The site on this target, a STAS domain-containing protein from Nocardia, poses a problem of mixed chemistry. Valines and leucines lie among acidic side chains, arginines and histidines, so a binder must cover greasy surface without burying polar groups that have no partner.

Target sequence: MQGPRRKGLDGMGQQWSGFEIATEARDTAVVVTAAGEVDMVTAVRLREALDAAQRTSGIPTVLDLSRIDFFDSSGLEVLVDLHHRARLRVVASAAVRRPLGVTGLDRVLDVYDDLAAALAG

Starting binder, an 83-residue minibinder: NEIEEFIEKVDERFKEVRRKYPDPPVSPDLEELEPAWIALKYLYRKYKKDPDGEEDEELEEIIRIMLENIFSQLEELLEKLEQ

The predicted pose of the binder on its target:
């Protein structure tokens, strides 16, 4: 199904993909929020956002994937690579938790049920 | 190398499952294991092909953990299917 249509200043994502990503610096963390689908195309944008967030000093990066509906090997690669560089806290939807659990990455990554839990870390 | 041998071992076990159970019973574990296995193989091949990379022991260890977890779950599934 088509995602919501966007016009004007929302121009970070492609209108038909519905993939959105935003970064917010907070007191205790940099929060990167993504919604939609992570595949080999959109994973590039996810990696770029996480790269930028991890350069923001010594506070943790929280990746909120609670609104992701699809998450493939491109997404897993990003998580492994970026976690290797610096600690990453991940809020995961069911679509993200499934591959993390099956691969065992949920024992490697810091996975949380919601953003509040990830921020309390 | 050891990781590649392990990958081949797991790949053969998935092939054995498909041969032995060409129409496998609907199983959430199998429907989740195979896509995860495909994702892991892709991740390893990309890691291995890094032209600028040094050997990265930490990333290799993460990949090994993933391989062992998927293999263990596949073995448990096979045991249940063979009862």
């Amino acid at each position: 199904m088509q995602g919501p249509r966007r016009k004007g200043l929302d121009g970070m994502g492609q209108q038909w993909s519905g993939f959105e990503i935003a970064t917010e610096a907070r007191d205790t963390a940099v929060v990167v929020t993504a919604a939609g689908e992570v595949d080999m195309v959109t994973a590039v944008r996810l990696r770029e956002a996480l790269d930028a967030a991890q350069r923001t000093s010594g506070i943790p990066t929280v990746l909120d994937l609670s609104r992701i509906d699809f998450f493939d090997s491109s997404g897993l690669e990003v998580l492994v690579d970026l976690h290797h560089r610096a600690r990453l806290r991940v809020v995961a939807s069911a679509a993200v938790r499934r591959p993390l659990g099956v691969t065992g990455l949920d024992r490697v990554l810091d996975v949380y049920d919601d953003l509040a839990a990830a921020l309390a870390g | 190398n050891e990781i590649e041998e392990f990958i081949e071992k797991v790949d053969e076990r998935f092939k054995e499952v498909r041969r032995k159970y060409p129409d496998p019973p609907v199983s959430p574990d199998l429907e989740e294991l195979e896509p995860a296995w495909i994702a892991l193989k892709y991740l390893y091949r990309k890691y291995k092909k890094d032209p600028d990379g040094e050997e990265d022991e930490e990333l290799e260890e993460i990949i090994r953990i993933m391989l062992e977890n998927i293999f263990s779950q596949l073995e448990e599934l096979l045991e249940k299917l063979e009862q």

The binder's second helix faces target Ser73, Glu77 and Val80, its third helix lies across the stretch from Gly101 to Val108, and the loop between them reaches His84. All structures and binding outcomes here are computed, and none is measured. Each design is compared with the parent sequence, the best one up to that point.

## Design 1: position 66

With Met66Ile, the binder is predicted to hold the target more loosely. Met66, in the third helix, rests against target Thr103 and Leu105. The variant cannot be placed reliably, but isoleucine is shorter and branches near the backbone, so it may fit this spot less well. The mutation is dropped.

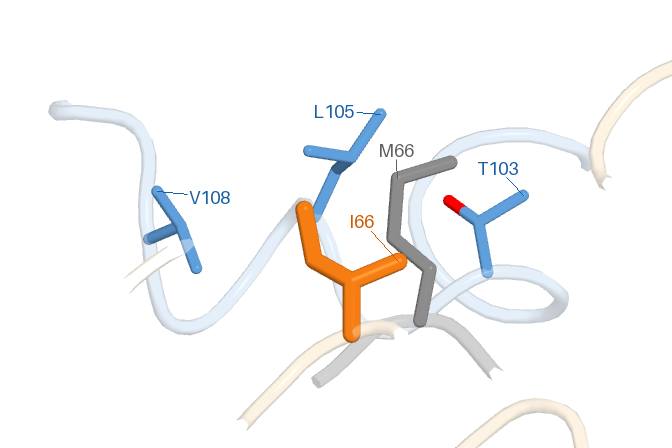
Met66Ile near target Thr103, Leu105 and Val108, with the old side chain gray, the new one orange and target residues blue. These views use one predicted model apiece and draw its polar contacts as dashes; the discussion ignores those that don't recur across predictions.

## Design 2: positions 58, 69 and 73

The complex with the Glu58Gln + Asn69Tyr + Gln73Met variant is predicted to be less tight. In the parent's third helix, Glu58 grazes target His84, Asn69 hydrogen-bonds to the backbone of Gly101 and Val102, and Gln73 to that of Val102. Removing those two amides could be costly, but the variant's position is uncertain and no single mutation can be blamed. None is kept.

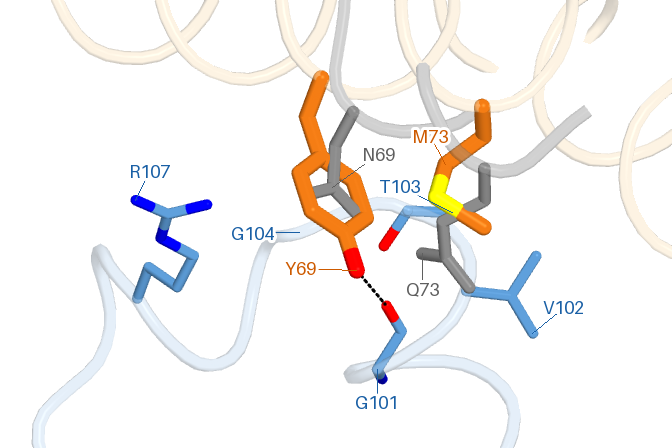
Asn69Tyr + Gln73Met beside target Gly101 to Gly104 and Arg107.

## Design 3: position 43

If Leu43Phe is made, the binder is expected to bind about equally well. Both side chains extend from the second helix to target Glu77 and Val80, so the ring appears tolerated without adding anything. The parent keeps leucine.

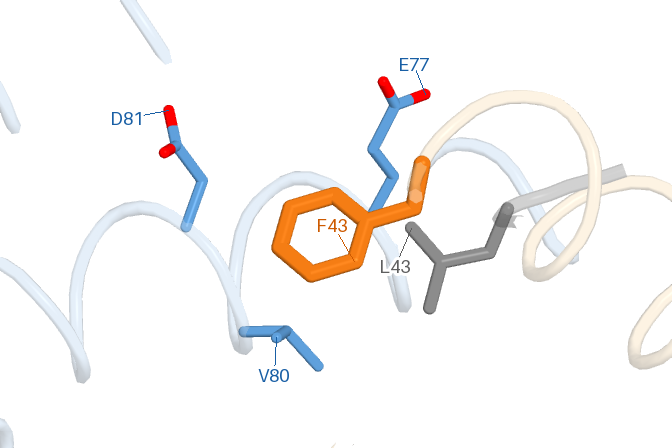
Leu43Phe with target Glu77, Val80 and Asp81.

## Design 4: position 46

The binder bearing Lys46Arg is predicted to stick about as well as the parent. Lys46, in the second helix, forms a salt bridge with target Glu77 but also sits near the positive Arg47. Arginine only brushes Glu77, so the lost attraction and relieved repulsion may cancel. Lysine stays.

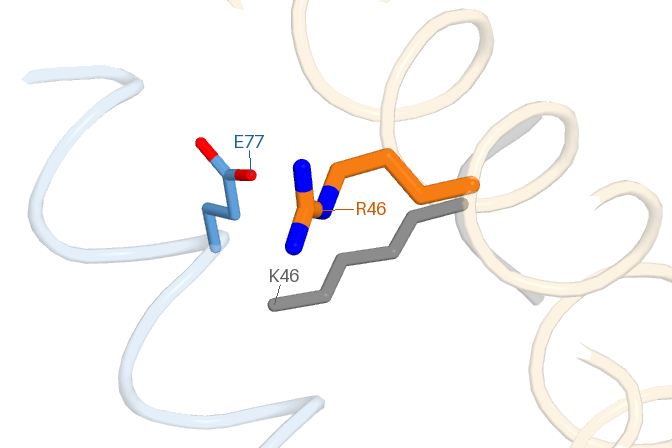
Lys46Arg near target Glu77, with the old binder laid onto the new pose.

## Design 5: positions 43, 56 and 58

The Leu43Ala + Asp56Glu + Glu58Asp variant's predicted engagement with the target fades. Alanine removes most of a side chain that covers target Glu77 and Val80, glutamate lengthens a loop residue hydrogen-bonded to His84, and aspartate shortens one that scarcely reaches His84. No dependable model of the complex emerges, the effects cannot be separated, and the parent stands.

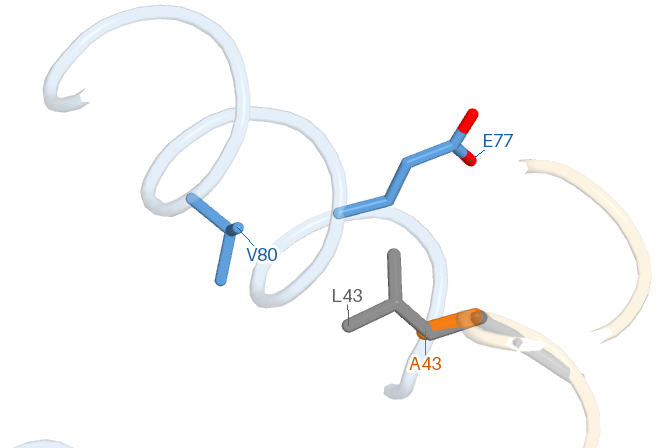
Leu43Ala by target Glu77 and Val80, with the variant laid onto the earlier design's pose.

## Design 6: position 70

Ile70Gln loosens predicted binding. Ile70, in the third helix, has only glancing contact with target Val102 and Thr103, and the variant's placement is unresolved. The contacts explain little, though a polar residue might weaken the binder's own packing. Isoleucine is retained.

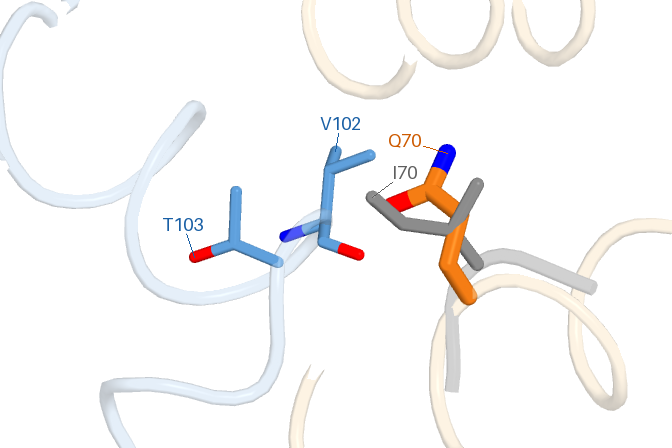
Ile70Gln near target Val102 and Thr103.

## Design 7: position 59

The complex with the Leu59Tyr variant is modelled as tighter. Leu59, early in the third helix, hardly reaches target Val80 and His84. Tyrosine lies against both and hydrogen-bonds to Asp81. A ring tipped with a hydroxyl plausibly suits a patch where nonpolar surface borders an acid. This becomes the parent sequence.

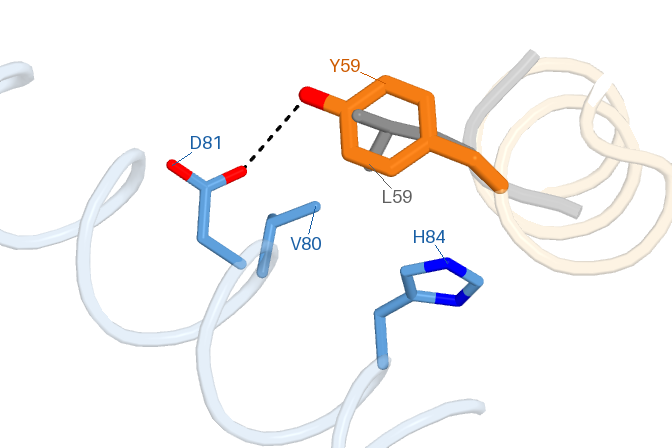
Leu59Tyr with target Val80, Asp81 and His84.

## Design 8: position 58

If Glu58Phe is made, the binder is expected to bind better. Glutamate only skims target His84, whereas phenylalanine presses against both His84 and Val80, probably burying more nonpolar surface. Its neighbours adjust: binder Ile62 gains target Leu105, Ile65 trades Val108 for Gly104, and Tyr59 leaves Val80. Phe58 is carried forward.

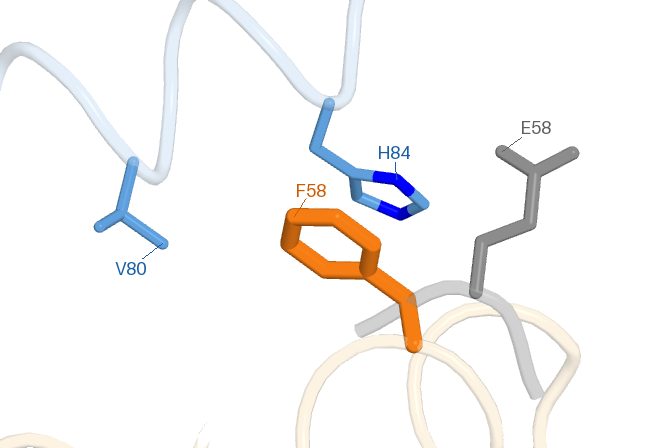
Glu58Phe with target Val80 and His84.

## Design 9: position 38

The binder bearing Ile38Phe is predicted to stick better than the parent. Ile38, in the second helix, grazes target Ser73, and phenylalanine makes no consistent target contact, so the contacts do not explain the gain. Phe38 joins the parent sequence.

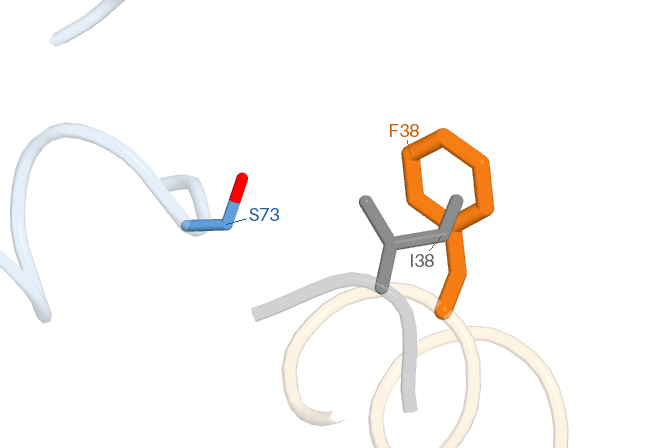
Ile38Phe near target Ser73.

## Design 10: position 66

On this parent, the Met66Ile variant's predicted engagement falls sharply. Isoleucine still meets target Thr103 and Leu105, as methionine does. Touching the same residues need not mean fitting them equally well, and methionine's flexible chain may follow the surface more closely. Met66 stays.

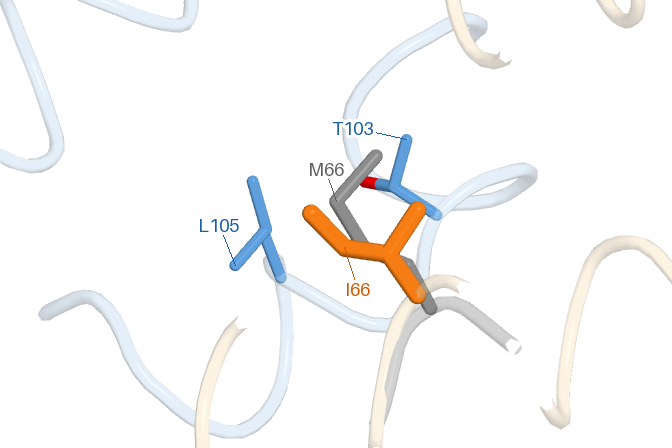
Met66Ile against target Thr103 and Leu105.

## Design 11: position 35

With Pro35Ile, the binder is predicted to hold the target more loosely. Neither residue keeps in contact with the target, and although binder Ile65 regains target Val108, that does not account for a loss. Proline may help set the shape of the second helix, and it is retained.

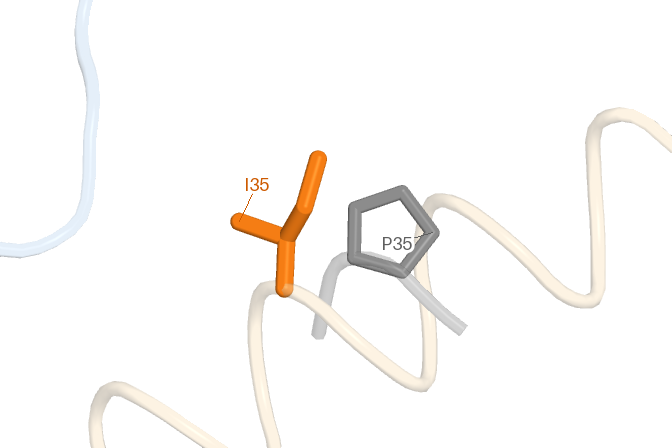
Pro35Ile, with no target residue close enough to be drawn.

## Design 12: position 38

The complex with the Phe38Asn variant is predicted to be about as tight as the parent's. Neither side chain engages the target steadily. Since a small polar residue does as well, the earlier gain here probably does not depend on an aromatic ring. Phe38 remains.

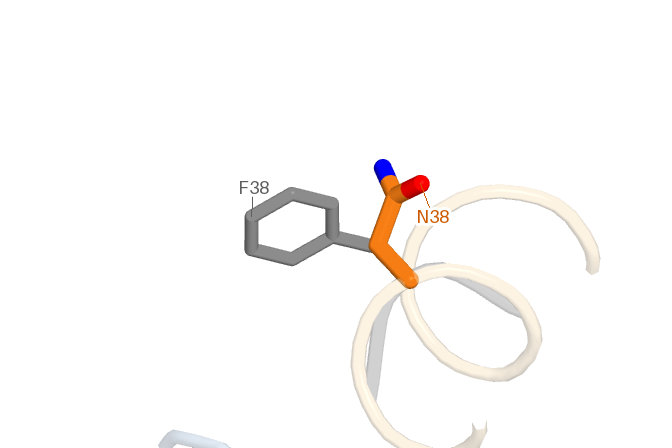
Phe38Asn, with no target residue near enough to show.

## Design 13: position 39

If Ala39His is made, the binder is expected to bind far worse. Ala39, in the second helix, sits against target Ser73. Histidine reaches Leu76 as well, but binder Leu43 loses Glu77, suggesting that the bulkier side chain wedges the helix away. Alanine is kept.

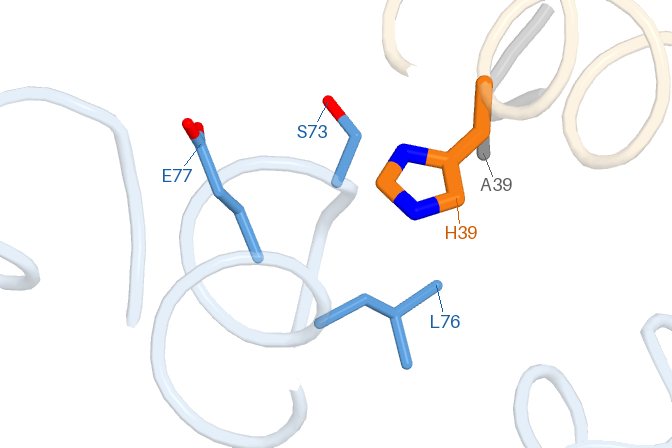
Ala39His with target Ser73, Leu76 and Glu77.

## Design 14: position 58

The binder bearing Phe58Leu is predicted to stick much less well. Leucine keeps target His84 but loses Val80, while binder Ile62 loses Leu105 and Ile65 regains Val108. Being hydrophobic seems insufficient here, and the ring's breadth probably lets it span both target residues. Phe58 stays.

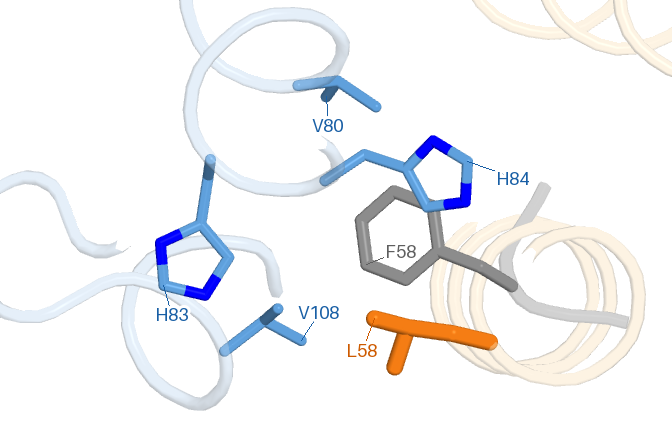
Phe58Leu with target Val80, His83, His84 and Val108.

## Design 15: positions 32, 66 and 69

The Glu32Phe + Met66Phe + Asn69His variant's predicted engagement drops steeply. Glu32, in the second helix, only brushes target Arg98 and Val102, whereas Phe32 meets Asp72, Ser73, Pro99, Val102 and Thr103. His69 keeps asparagine's contacts with Thr103 and Gly104 and hydrogen-bonds to the backbone of Gly101 and Val102.

However, Phe66 holds Thr103 without Leu105, binder Tyr42 loses its hydrogen bond to Glu77, and Ile62 leaves Val80. The added bulk may shift the binder into a poorer fit, though no one mutation is isolated. All are discarded.

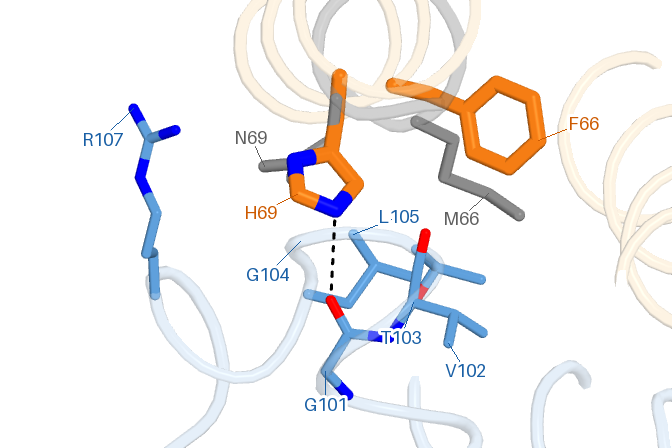
Asn69His + Met66Phe along target Gly101 to Leu105 and Arg107.

## Design 16: positions 32, 43 and 55

With Glu32Asp + Leu43Phe + Glu55Met, the binder is predicted to hold the target more tightly. Asp32 turns a glancing contact with target Arg98 into a salt bridge, and Phe43 adds Leu76 to leucine's contact with Glu77. Loop residue 55 has no lasting target contact before or after. Binder Phe58 also gains His83 and Val108, while Ala39 leaves Ser73.

Leu43Phe alone was neutral on the starting sequence, and the credit here cannot be divided. All three mutations are carried forward.

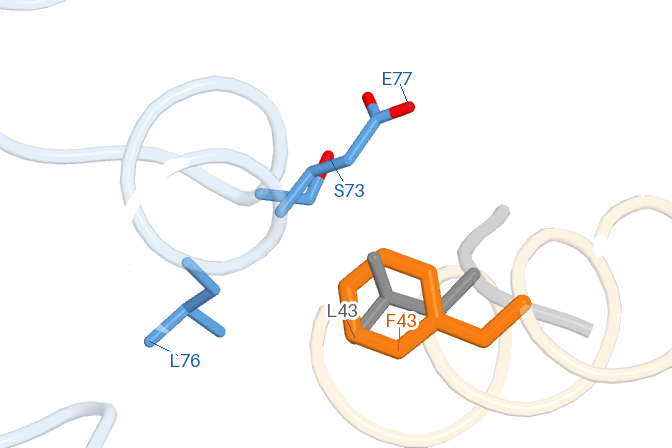
Leu43Phe with target Ser73, Leu76 and Glu77.

## Design 17: position 66

The complex with the Met66Ile variant is modelled as less tight than this parent's. Isoleucine keeps target Leu105 but loses Thr103. Binder Tyr42 switches its hydrogen bond from Glu77 to Asp81, and Phe43 leaves Leu76, suggesting that a poorer fit at 66 shifts the second helix too. Methionine stays.

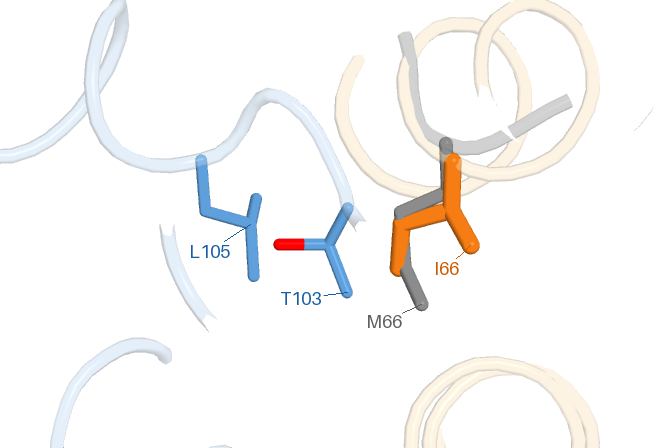
Met66Ile beside target Thr103 and Leu105.

## What this target wants

Design 16 is the best overall, with a confidently modelled interface and far better predicted binding than the start. It carries Glu32Asp + Ile38Phe + Leu43Phe + Glu55Met + Glu58Phe + Leu59Tyr.

Final sequence: NEIEEFIEKVDERFKEVRRKYPDPPVSPDLEDLEPAWFALKYFYRKYKKDPDGEMDEFYEEIIRIMLENIFSQLEELLEKLEQ

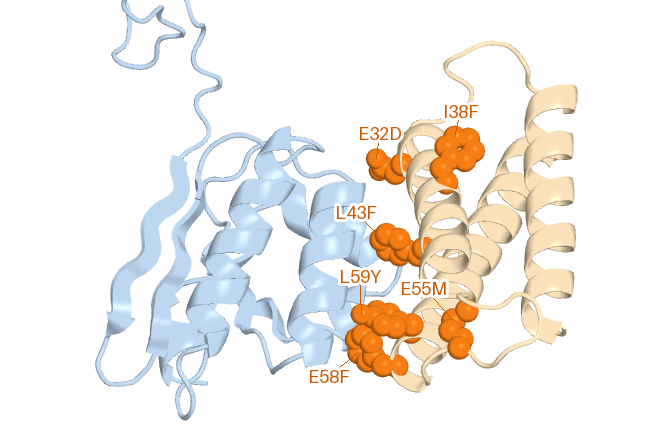
The final complex, with the target pale blue, the binder pale orange and side chains that differ from the start as orange spheres.

The predictions most clearly favor aromatic residues over target Val80 and His84: phenylalanine at binder position 58, and tyrosine at 59, where it also hydrogen-bonds to Asp81. They favor flexible methionine at 66 against Thr103 and Leu105, with Ile62 and Ile65 continuing the nonpolar face. Position 43 accepts leucine or phenylalanine.

Polar partners complete the modelled interface, although their individual contributions are less certain. Binder Asp32 pairs with target Arg98, Lys46 with Glu77 and Asp81, Tyr42 with Glu77, Tyr47 with Asp81, and Asp56 with His84. Asn69 lies against Thr103 and Gly104, and Gln73 bonds to the Val102 backbone.

The predictions argue against isoleucine at 66, leucine at 58, a bulky residue such as histidine in place of Ala39, and exchanging Pro35 for isoleucine or Ile70 for glutamine. They favor side chains that fit without displacing their neighbours, since new contacts alone do not ensure a better design.